# Paired replacements in a minibinder against a 4Fe-4S Mo/W bis-MGD-type domain-containing protein

The binder covers a surface of strands, loops and flanking helix on a 4Fe-4S Mo/W bis-MGD-type domain-containing protein from Bacillota. Threonines and nonpolar side chains share this surface with several arginines and a lysine. The binder is a 69-residue helical protein that meets it through helices 2 and 3 and the loop between them. All structures and binding effects here are computed, not measured, and may be mistaken.

Target sequence: MSVETKQLNCINCPLGCLLTVTLEDGKITKVTGNTCPRGEKYAHQELTDPQRMLTSTVRIEGGELPLLPVVSKTTLPKGKILDCAAALRSVEVKAPVHTGDVIVKDILGLGVDIVASRDMGKE

Starting binder sequence: SSSFEKLRERIKAEMEKMAKEAGKKGGELAKKEFDEFIDLAFKNYDDEEQIQAAFDGFKEDVKEFIKKS

This is the structural model for those sequences.
């Protein structure tokens, strides 16, 4: 039997509660430090299936800047972020683009679109 | 954390070096995009490997831009 304690900061509200999570034999048995139920849910999600927004750039031809910042429309599994970033290395688009334009649809078949995070005018 | 701050400083230093090599106009454009990129990367990622991978991709694309110009 092993008992571990981990600490996380809850990101679901401005309070930023410091969560203390107790694990016994790899299983969450206790979550403290949260001021609302969302803190406990966050701890379970973060320790079992962490999700992250993807932030990257792609090449853009004819833009006022050489690179187009992109973000994922929704979160992606943390374990897939590096694969998604690698897939973006081969992407090039043409200016102009507008914030929210889909740059890559359904990246790696994960059900998430990658969109432009700013306007990029033609130059 | 202090390890993330050290990473941020190393990335900034490497970008400054690349901007000098790109020439005045190319360097100014690259630095402008870098400032926006680095703030978003450190906001959205809590893993140094993910931040480093994002910067490596940014570097490759800047180098390609410099080569074309």
């Amino acid at each position: 039997m092993s008992v571990e304690t981990k600490q996380l900061n809850c990101i679901n509200c401005p309070l930023g509660c410091l969560l203390t999570v107790t694990l016994e034999d790899g299983k969450i048995t206790k979550v403290t430090g949260n001021t609302c139920p969302r803190g406990e849910k966050y701890a379970h999600q973060e320790l079992t299936d962490p999700q992250r927004m993807l932030t990257s750039t792609v090449r853009i031809e004819g833009g006022e800047l050489p690179l187009l910042p992109v973000v994922s429309k929704t979160t992606l599994p943390k374990g897939k972020i590096l694969d998604c970033a690698a897939a973006l290395r081969s992407v090039e688009v043409k200016a102009p683009v507008h914030t929210g334009d889909v740059i890559v649809k359904d990246i790696l078949g994960l059900g998430v679109d990658i969109v432009a995070s700013r306007d990029m005018g033609k130059e | 954390s202090s390890s993330f701050e050290k990473l941020r400083e190393r990335i900034k230093a490497e970008m400054e070096k690349m901007a000098k090599e790109a020439g005045k106009k190319g360097g100014e454009l690259a630095k402008k995009e870098f400032d926006e990129f680095i703030d978003l990367a450190f906001k959205n990622y809590d893993d140094e490997e993910q931040i480093q991978a994002a910067f490596d991709g940014f570097k490759e694309d800047v180098k390609e831009f410099i080569k074309k110009s």

Each variant carries two binder replacements and is compared with its parent, the best design up to that point.

## Leu29→Asn and Asn44→His

In short, Leu29→Asn with Asn44→His is predicted to weaken binding. In the parent's helix 2, Leu29 rests against target Pro66 and Asn44 hydrogen-bonds to target Thr55. The variant cannot be placed reliably, so the loss of either contact is only a possible cause.

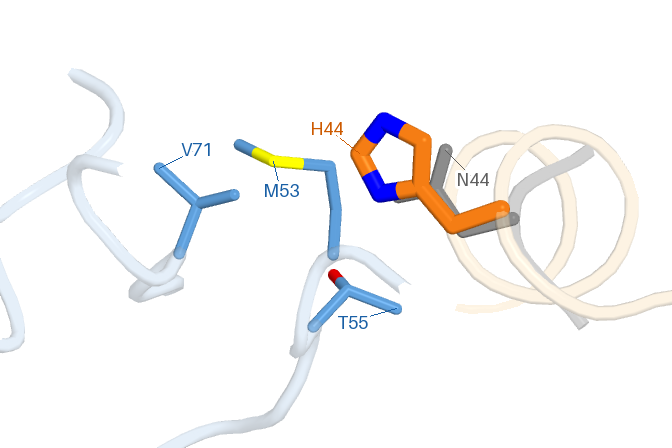
Asn44→His near target Met53, Thr55 and Val71, with the old side chain gray, the new one orange and target residues blue. Throughout, dashed lines are the polar contacts of just the one model drawn; only those that persist from model to model count as bonds in the text.

## Ala54→His and Asp61→Tyr

The Ala54→His, Asp61→Tyr variant is classed as strongly affinity-reducing in the predictions. In helix 3, Ala54 grazes target Thr55, while Asp61 forms salt bridges with target Arg59 and Arg89. No dependable complex emerges, but tyrosine removes the complementary charge, and either ring could crowd the interface.

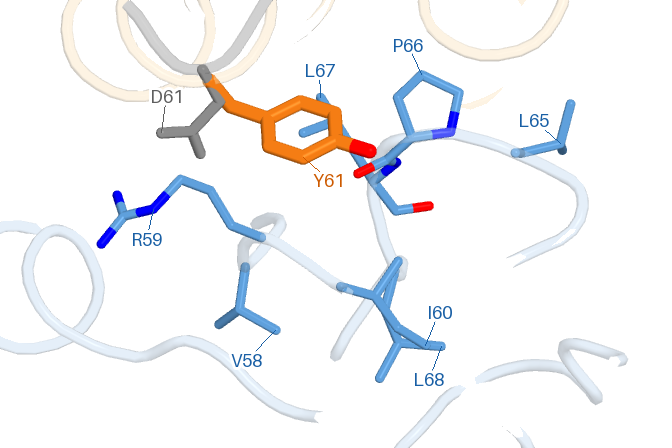
Asp61→Tyr, laid onto the parent's pose, near target Arg59, Pro66 and Leu67.

## Asp46→Ala and Lys68→Gln

As a variant of the parent, Asp46→Ala with Lys68→Gln is expected to bind about equally well. Loop residue Asp46 gives up salt bridges to target Arg52 and Lys78, perhaps offset by relief from the like charge of target Glu46. Binder Lys68 has only a marginal contact with target Glu92 to lose. The parent is retained.

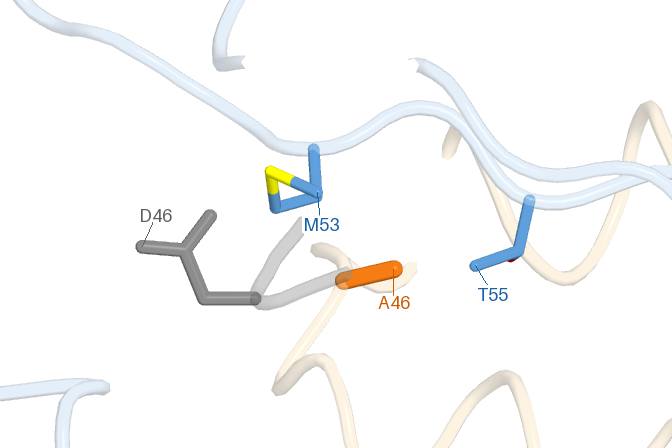
Asp46→Ala near target Met53 and Thr55, with the parent laid onto the new pose.

## Asn44→Ser and Gly57→Asp

Consider Asn44→Ser with Gly57→Asp, which worsens modelled binding. Serine may be too short to preserve the hydrogen bond to target Thr55. Aspartate adds a side chain where the backbone of helix 3 comes close enough to hydrogen-bond with target Arg89. The variant's placement is too uncertain to check either idea.

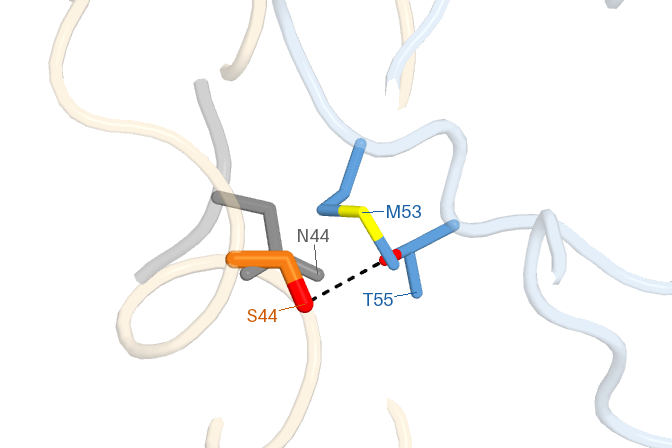
Asn44→Ser beside target Met53 and Thr55.

## Leu29→Arg and Tyr45→Phe

For Leu29→Arg with Tyr45→Phe, the prediction is weaker binding. Arginine puts a charge where leucine meets target Pro66. Phenylalanine keeps the loop's ring, which lies against target Thr55 and Ile81, but lacks the hydroxyl that probably bonds to the Thr55 backbone. No reliable pose separates these effects.

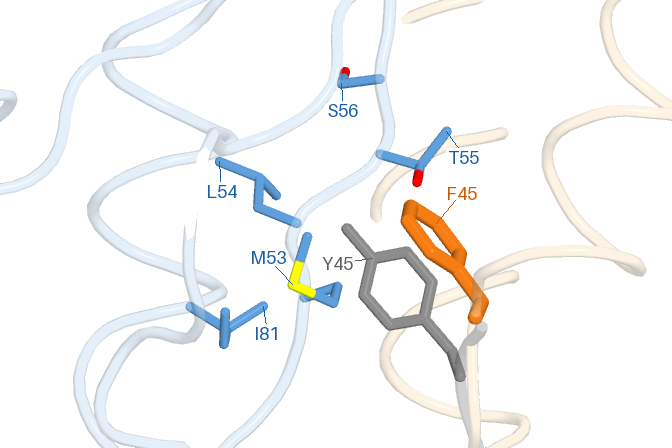
Tyr45→Phe among target Met53, Thr55 and Ile81.

## Asp61→His and Phe65→Tyr

The computed classification for Asp61→His with Phe65→Tyr is affinity-reducing. Histidine removes the carboxylate between target Arg59 and Arg89, and tyrosine adds a hydroxyl to the ring touching target Pro66. The bound geometry is unresolved, though lost charge pairing would also fit the Asp61→Tyr result.

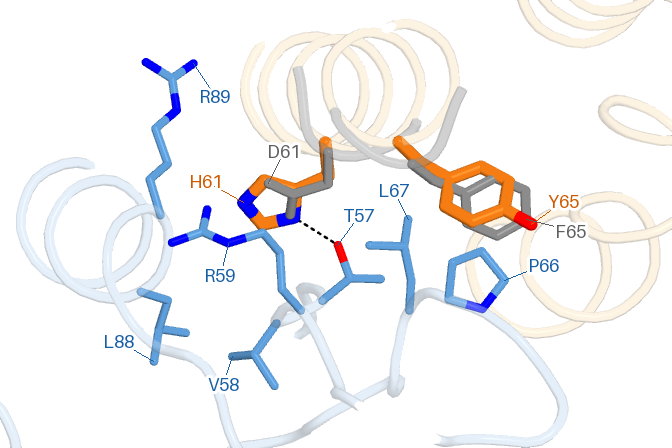
Asp61→His and Phe65→Tyr with target Arg59, Pro66, Leu67 and Arg89.

## Gly26→Ala and Phe65→Val

Relative to the parent, Gly26→Ala with Phe65→Val is a stronger predicted binder. Val65 keeps the contact with target Pro66 and adds target Arg59, while binder Phe37 now settles on the target's Thr55–Thr57 strand. The smaller valine may allow closer seating. Binder position 26 makes no lasting contact either way, although alanine could steady helix 2. Both replacements are carried forward.

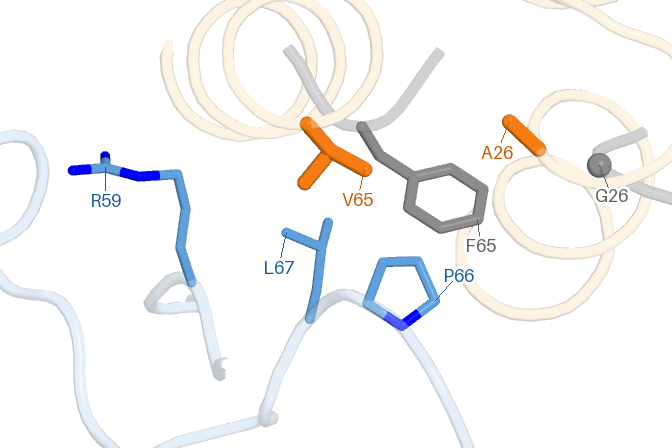
Phe65→Val and Gly26→Ala, shown with target Arg59, Pro66 and Leu67.

## Phe4→Leu and Tyr45→Asn

Take Phe4→Leu with Tyr45→Asn, which improves computed binding. Binder position 4, in helix 1, stays out of the interface. Asn45 only brushes target Arg52, Met53 and Thr55, giving up tyrosine's hydrogen bond and its contact with target Ile81. Binder Lys32 gains target Leu65 and binder Glu36 pairs with target Arg118, but binder Asp46 loses its salt bridges. This mixed exchange does not clearly explain the gain. The variant becomes the parent.

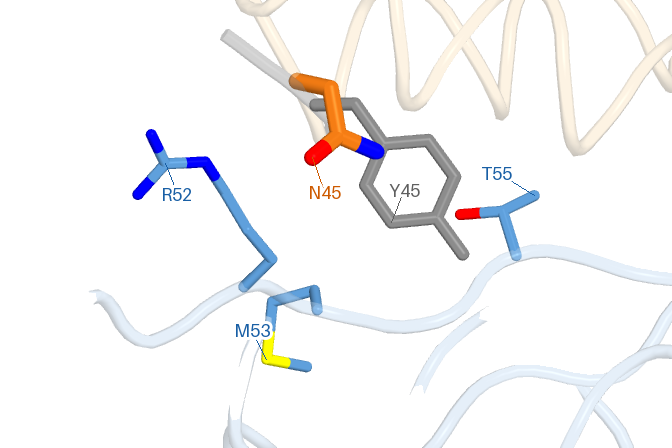
Tyr45→Asn near target Arg52, Met53 and Thr55, with the previous binder laid onto the new pose.

## Phe58→Gly and Glu64→Val

In brief, Phe58→Gly with Glu64→Val is expected to bind far worse. In the parent, Phe58 covers target Leu67 and Glu64 lies along target Arg59. No trustworthy pose results; glycine removes the ring, and both new residues may destabilize helix 3.

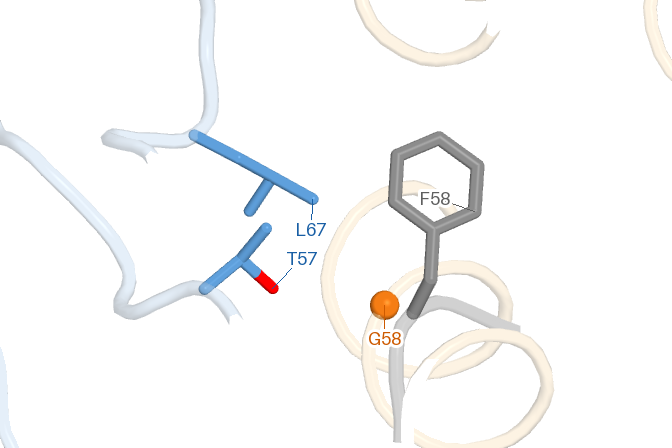
Phe58→Gly opposite target Thr57 and Leu67.

## Glu33→Leu and Gly57→Tyr

Prediction classes Glu33→Leu with Gly57→Tyr as sharply affinity-reducing. Leu33 still touches target Leu65 and Leu67 and adds Pro66, but its side chain cannot make glutamate's hydrogen bond to the Leu67 backbone. Tyr57 reaches target Ala85, Ala86 and Arg89, where glycine makes little contact. The extra packing apparently fails to repay the lost bond or the cost of fitting a large ring.

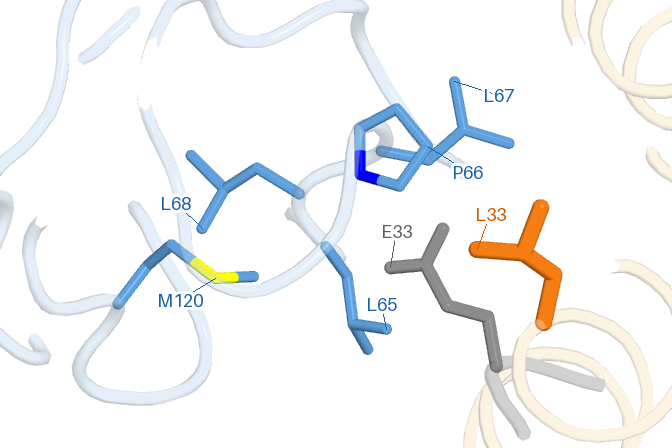
Glu33→Leu beside target Leu65, Pro66 and Leu67.

## Asn44→Met and Asp61→Leu

Compared with the parent, Asn44→Met with Asp61→Leu is a much weaker modelled binder. The parent's Asn44 hydrogen-bonds to target Thr55, and its Asp61 bonds to target Thr57 and pairs with target Arg89. Nonpolar side chains cannot reproduce these interactions, a plausible cause, although the variant's pose is uncertain.

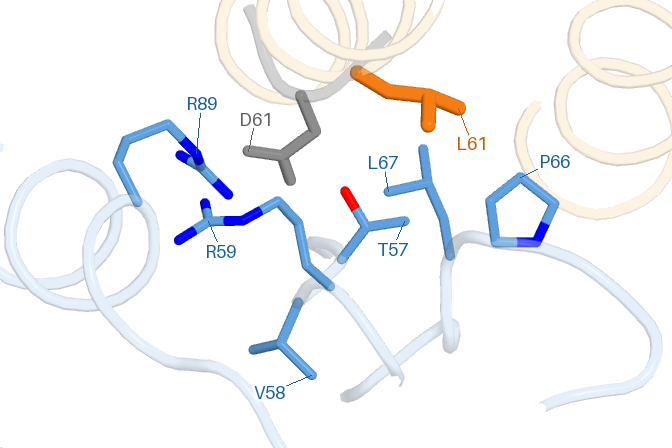
Asp61→Leu, laid onto the parent's pose, near target Thr57, Arg59, Leu67 and Arg89.

## Phe37→Tyr and Glu64→Gln

Consider Phe37→Tyr with Glu64→Gln, which greatly worsens predicted binding. Binder Phe37 lies on target Thr55, Ser56 and Thr57, where an added hydroxyl may not fit. Glutamine also removes a negative charge beside target Arg59. Without a credible complex, neither change can be singled out.

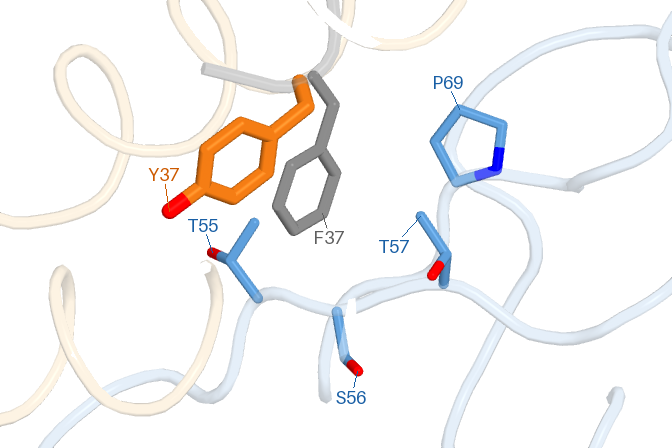
Phe37→Tyr against target Thr55, Ser56, Thr57 and Pro69.

## Gln50→Leu and Lys68→His

For Gln50→Leu with Lys68→His, the expectation is better binding. Leu50 contacts target Arg52 and Ile81 as glutamine does, and may better match their hydrocarbon surfaces. His68 makes no persistent contact, so lysine's positive charge no longer sits near target Arg59. Binder Asn45 also gains a hydrogen bond to the backbone of target Met53. Both helix 3 replacements pass into the new parent.

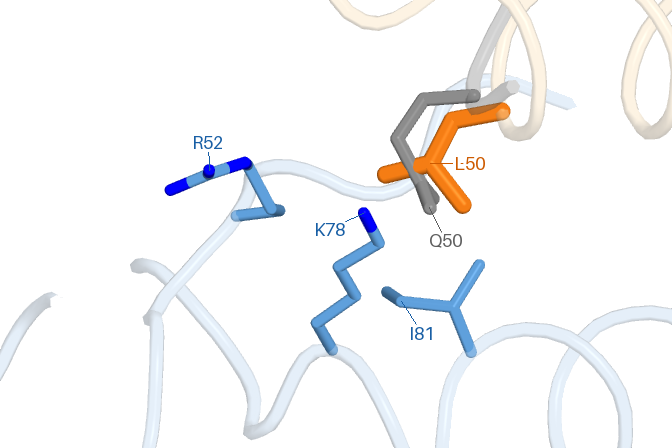
Gln50→Leu among target Arg52, Lys78 and Ile81.

## Glu33→Asn and Asp47→Gly

The Glu33→Asn, Asp47→Gly variant is computed to be roughly affinity-neutral. Asn33 preserves the packing and the hydrogen bond to the backbone of target Leu67, suggesting that charge is dispensable here. Gly47 drops the loop's salt bridges to target Arg52 and Lys78 with no evident net cost. The parent is unchanged.

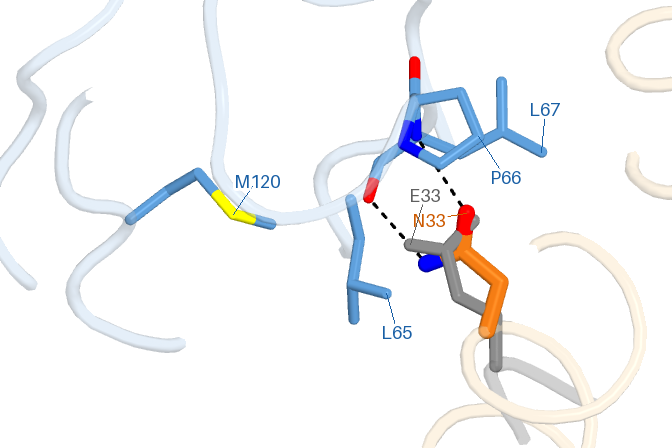
Glu33→Asn beside target Leu65, Pro66 and Leu67.

## Phe58→Leu and Glu64→Trp

Set against the parent, Phe58→Leu with Glu64→Trp is a weaker predicted binder. Leu58 scarcely reaches target Leu67, which phenylalanine covers. Trp64 still lies against target Arg59 but offers no opposite charge. Either change could account for the decline.

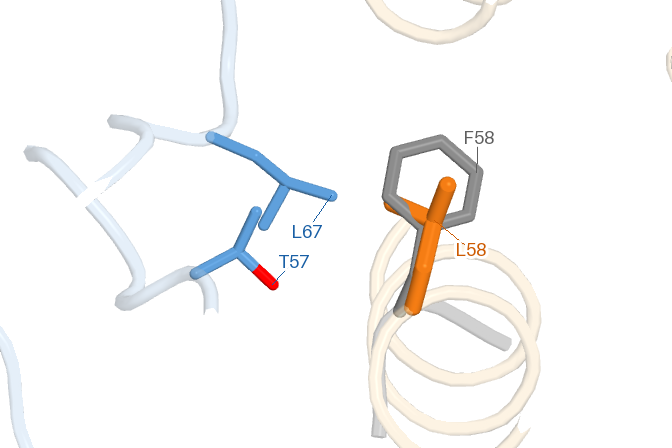
Phe58→Leu opposite target Thr57 and Leu67.

## Phe37→Gly and Phe58→Ala

Take Phe37→Gly with Phe58→Ala, which severely worsens modelled binding. The pair removes one ring from the target's Thr55–Thr57 strand and another from target Leu67. No reliable pose remains, probably reflecting lost packing and perhaps a less stable binder.

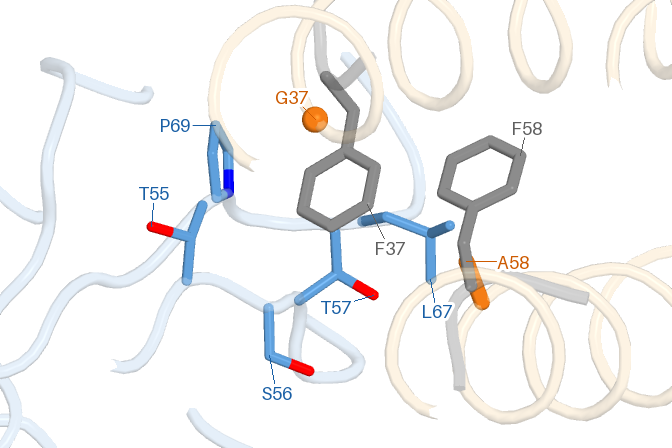
Phe37→Gly and Phe58→Ala with target Thr55, Ser56, Thr57 and Leu67.

## Leu40→Lys and Asp61→Pro

Put briefly, Leu40→Lys with Asp61→Pro is predicted to bind far worse. Lys40 only skims target Thr55 and Val71, against which leucine packs. Pro61 touches target Pro66 and Leu67 but forfeits the bonds to target Thr57 and Arg89, and may distort helix 3. Binder Glu33 also loses its hydrogen bond, and binder Glu36 its salt bridge.

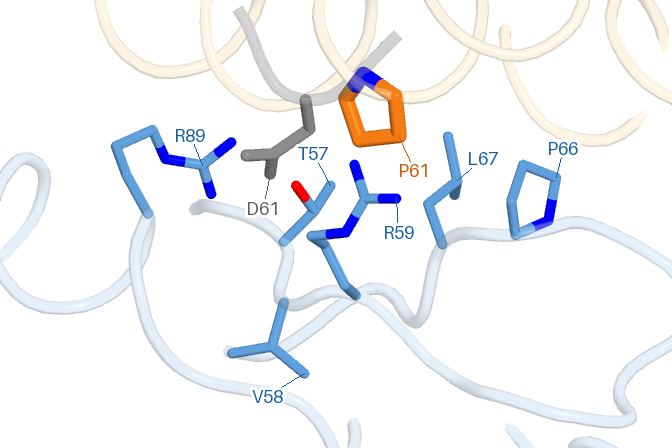
Asp61→Pro near target Thr57, Pro66, Leu67 and Arg89.

## Glu33→Tyr and Gly57→Glu

The predicted class of Glu33→Tyr with Gly57→Glu is strongly affinity-reducing. Tyr33 keeps glutamate's contacts, including the hydrogen bond. Glu57 engages target Ser56 and Arg89, while binder Phe37 loses its packing on the target strand. A side chain at binder position 57 may disturb that seating, consistent with the aspartate and tyrosine results there.

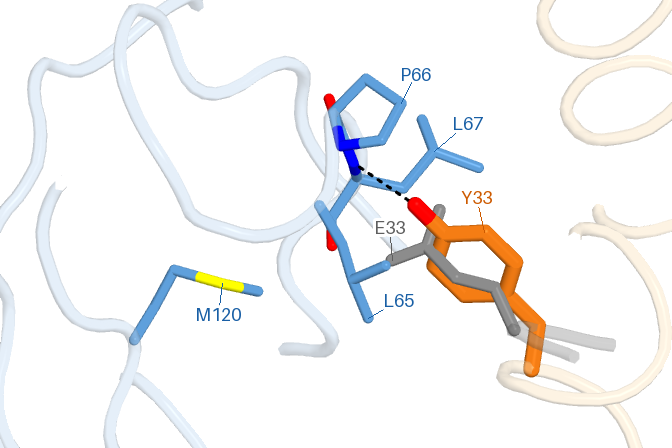
Glu33→Tyr beside target Leu65, Pro66, Leu67 and Met120.

## Phe37→Leu and Asp47→Trp

As a variant of the parent, Phe37→Leu with Asp47→Trp is expected to be a much weaker binder. Leu37 retains target Ser56 and Thr57 but loses Thr55. Trp47 trades salt bridges for contact with target Lys78, Ile81 and Leu82, and binder Leu50 leaves target Arg52. Since the Gly47 variant tolerates losing those bridges, the missing Phe37 ring or tryptophan's bulk is the likelier cause.

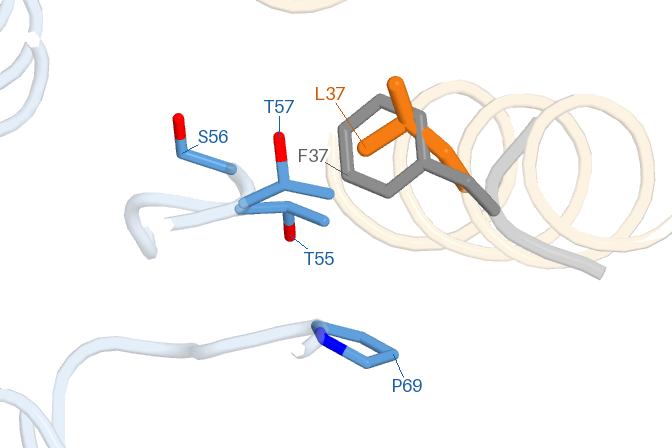
Phe37→Leu against target Thr55, Ser56, Thr57 and Pro69.

## The final design and what the target favors

The best design combines Phe4→Leu, Gly26→Ala, Tyr45→Asn, Gln50→Leu, Phe65→Val and Lys68→His. Its predicted binding ranks far above that of the start, and its interface is modelled with confidence.

Final binder sequence: SSSLEKLRERIKAEMEKMAKEAGKKAGELAKKEFDEFIDLAFKNNDDEELIQAAFDGFKEDVKEVIKHS

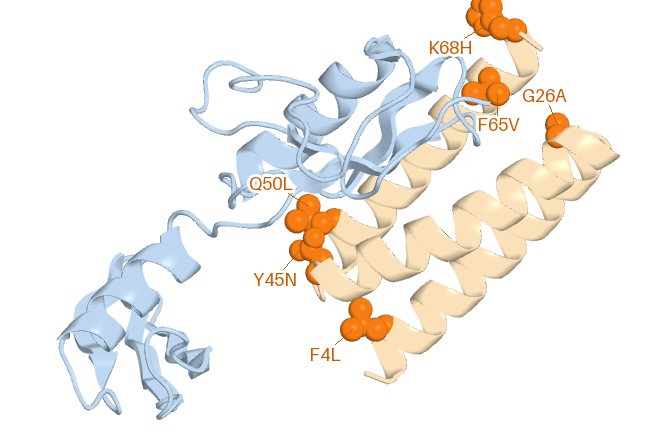
The final complex, with the target pale blue, the binder pale orange and side chains that differ from the start as orange spheres.

Because the replacements come in pairs, preferences at single positions are inferences. The predictions favor a nonpolar center, with binder Phe37 on the target's Thr55–Thr57 strand, Leu40 on target Thr55 and Val71, and Phe58 on target Leu67. Moderately sized aliphatic residues flank it: binder Leu50 by target Ile81 and binder Val65 by target Pro66. The favored polar contacts are binder Asp61 with target Thr57 and Arg89, Asn44 with target Thr55, and glutamate or asparagine at binder position 33 with the backbone of target Leu67. Salt bridges from the binder's loop appear optional.

The predictions argue against shrinking either interface phenylalanine, adding a hydroxyl to Phe37, removing the charge of Asp61 or giving Gly57 a large or charged side chain. They may also disfavor a positive charge near target Arg59.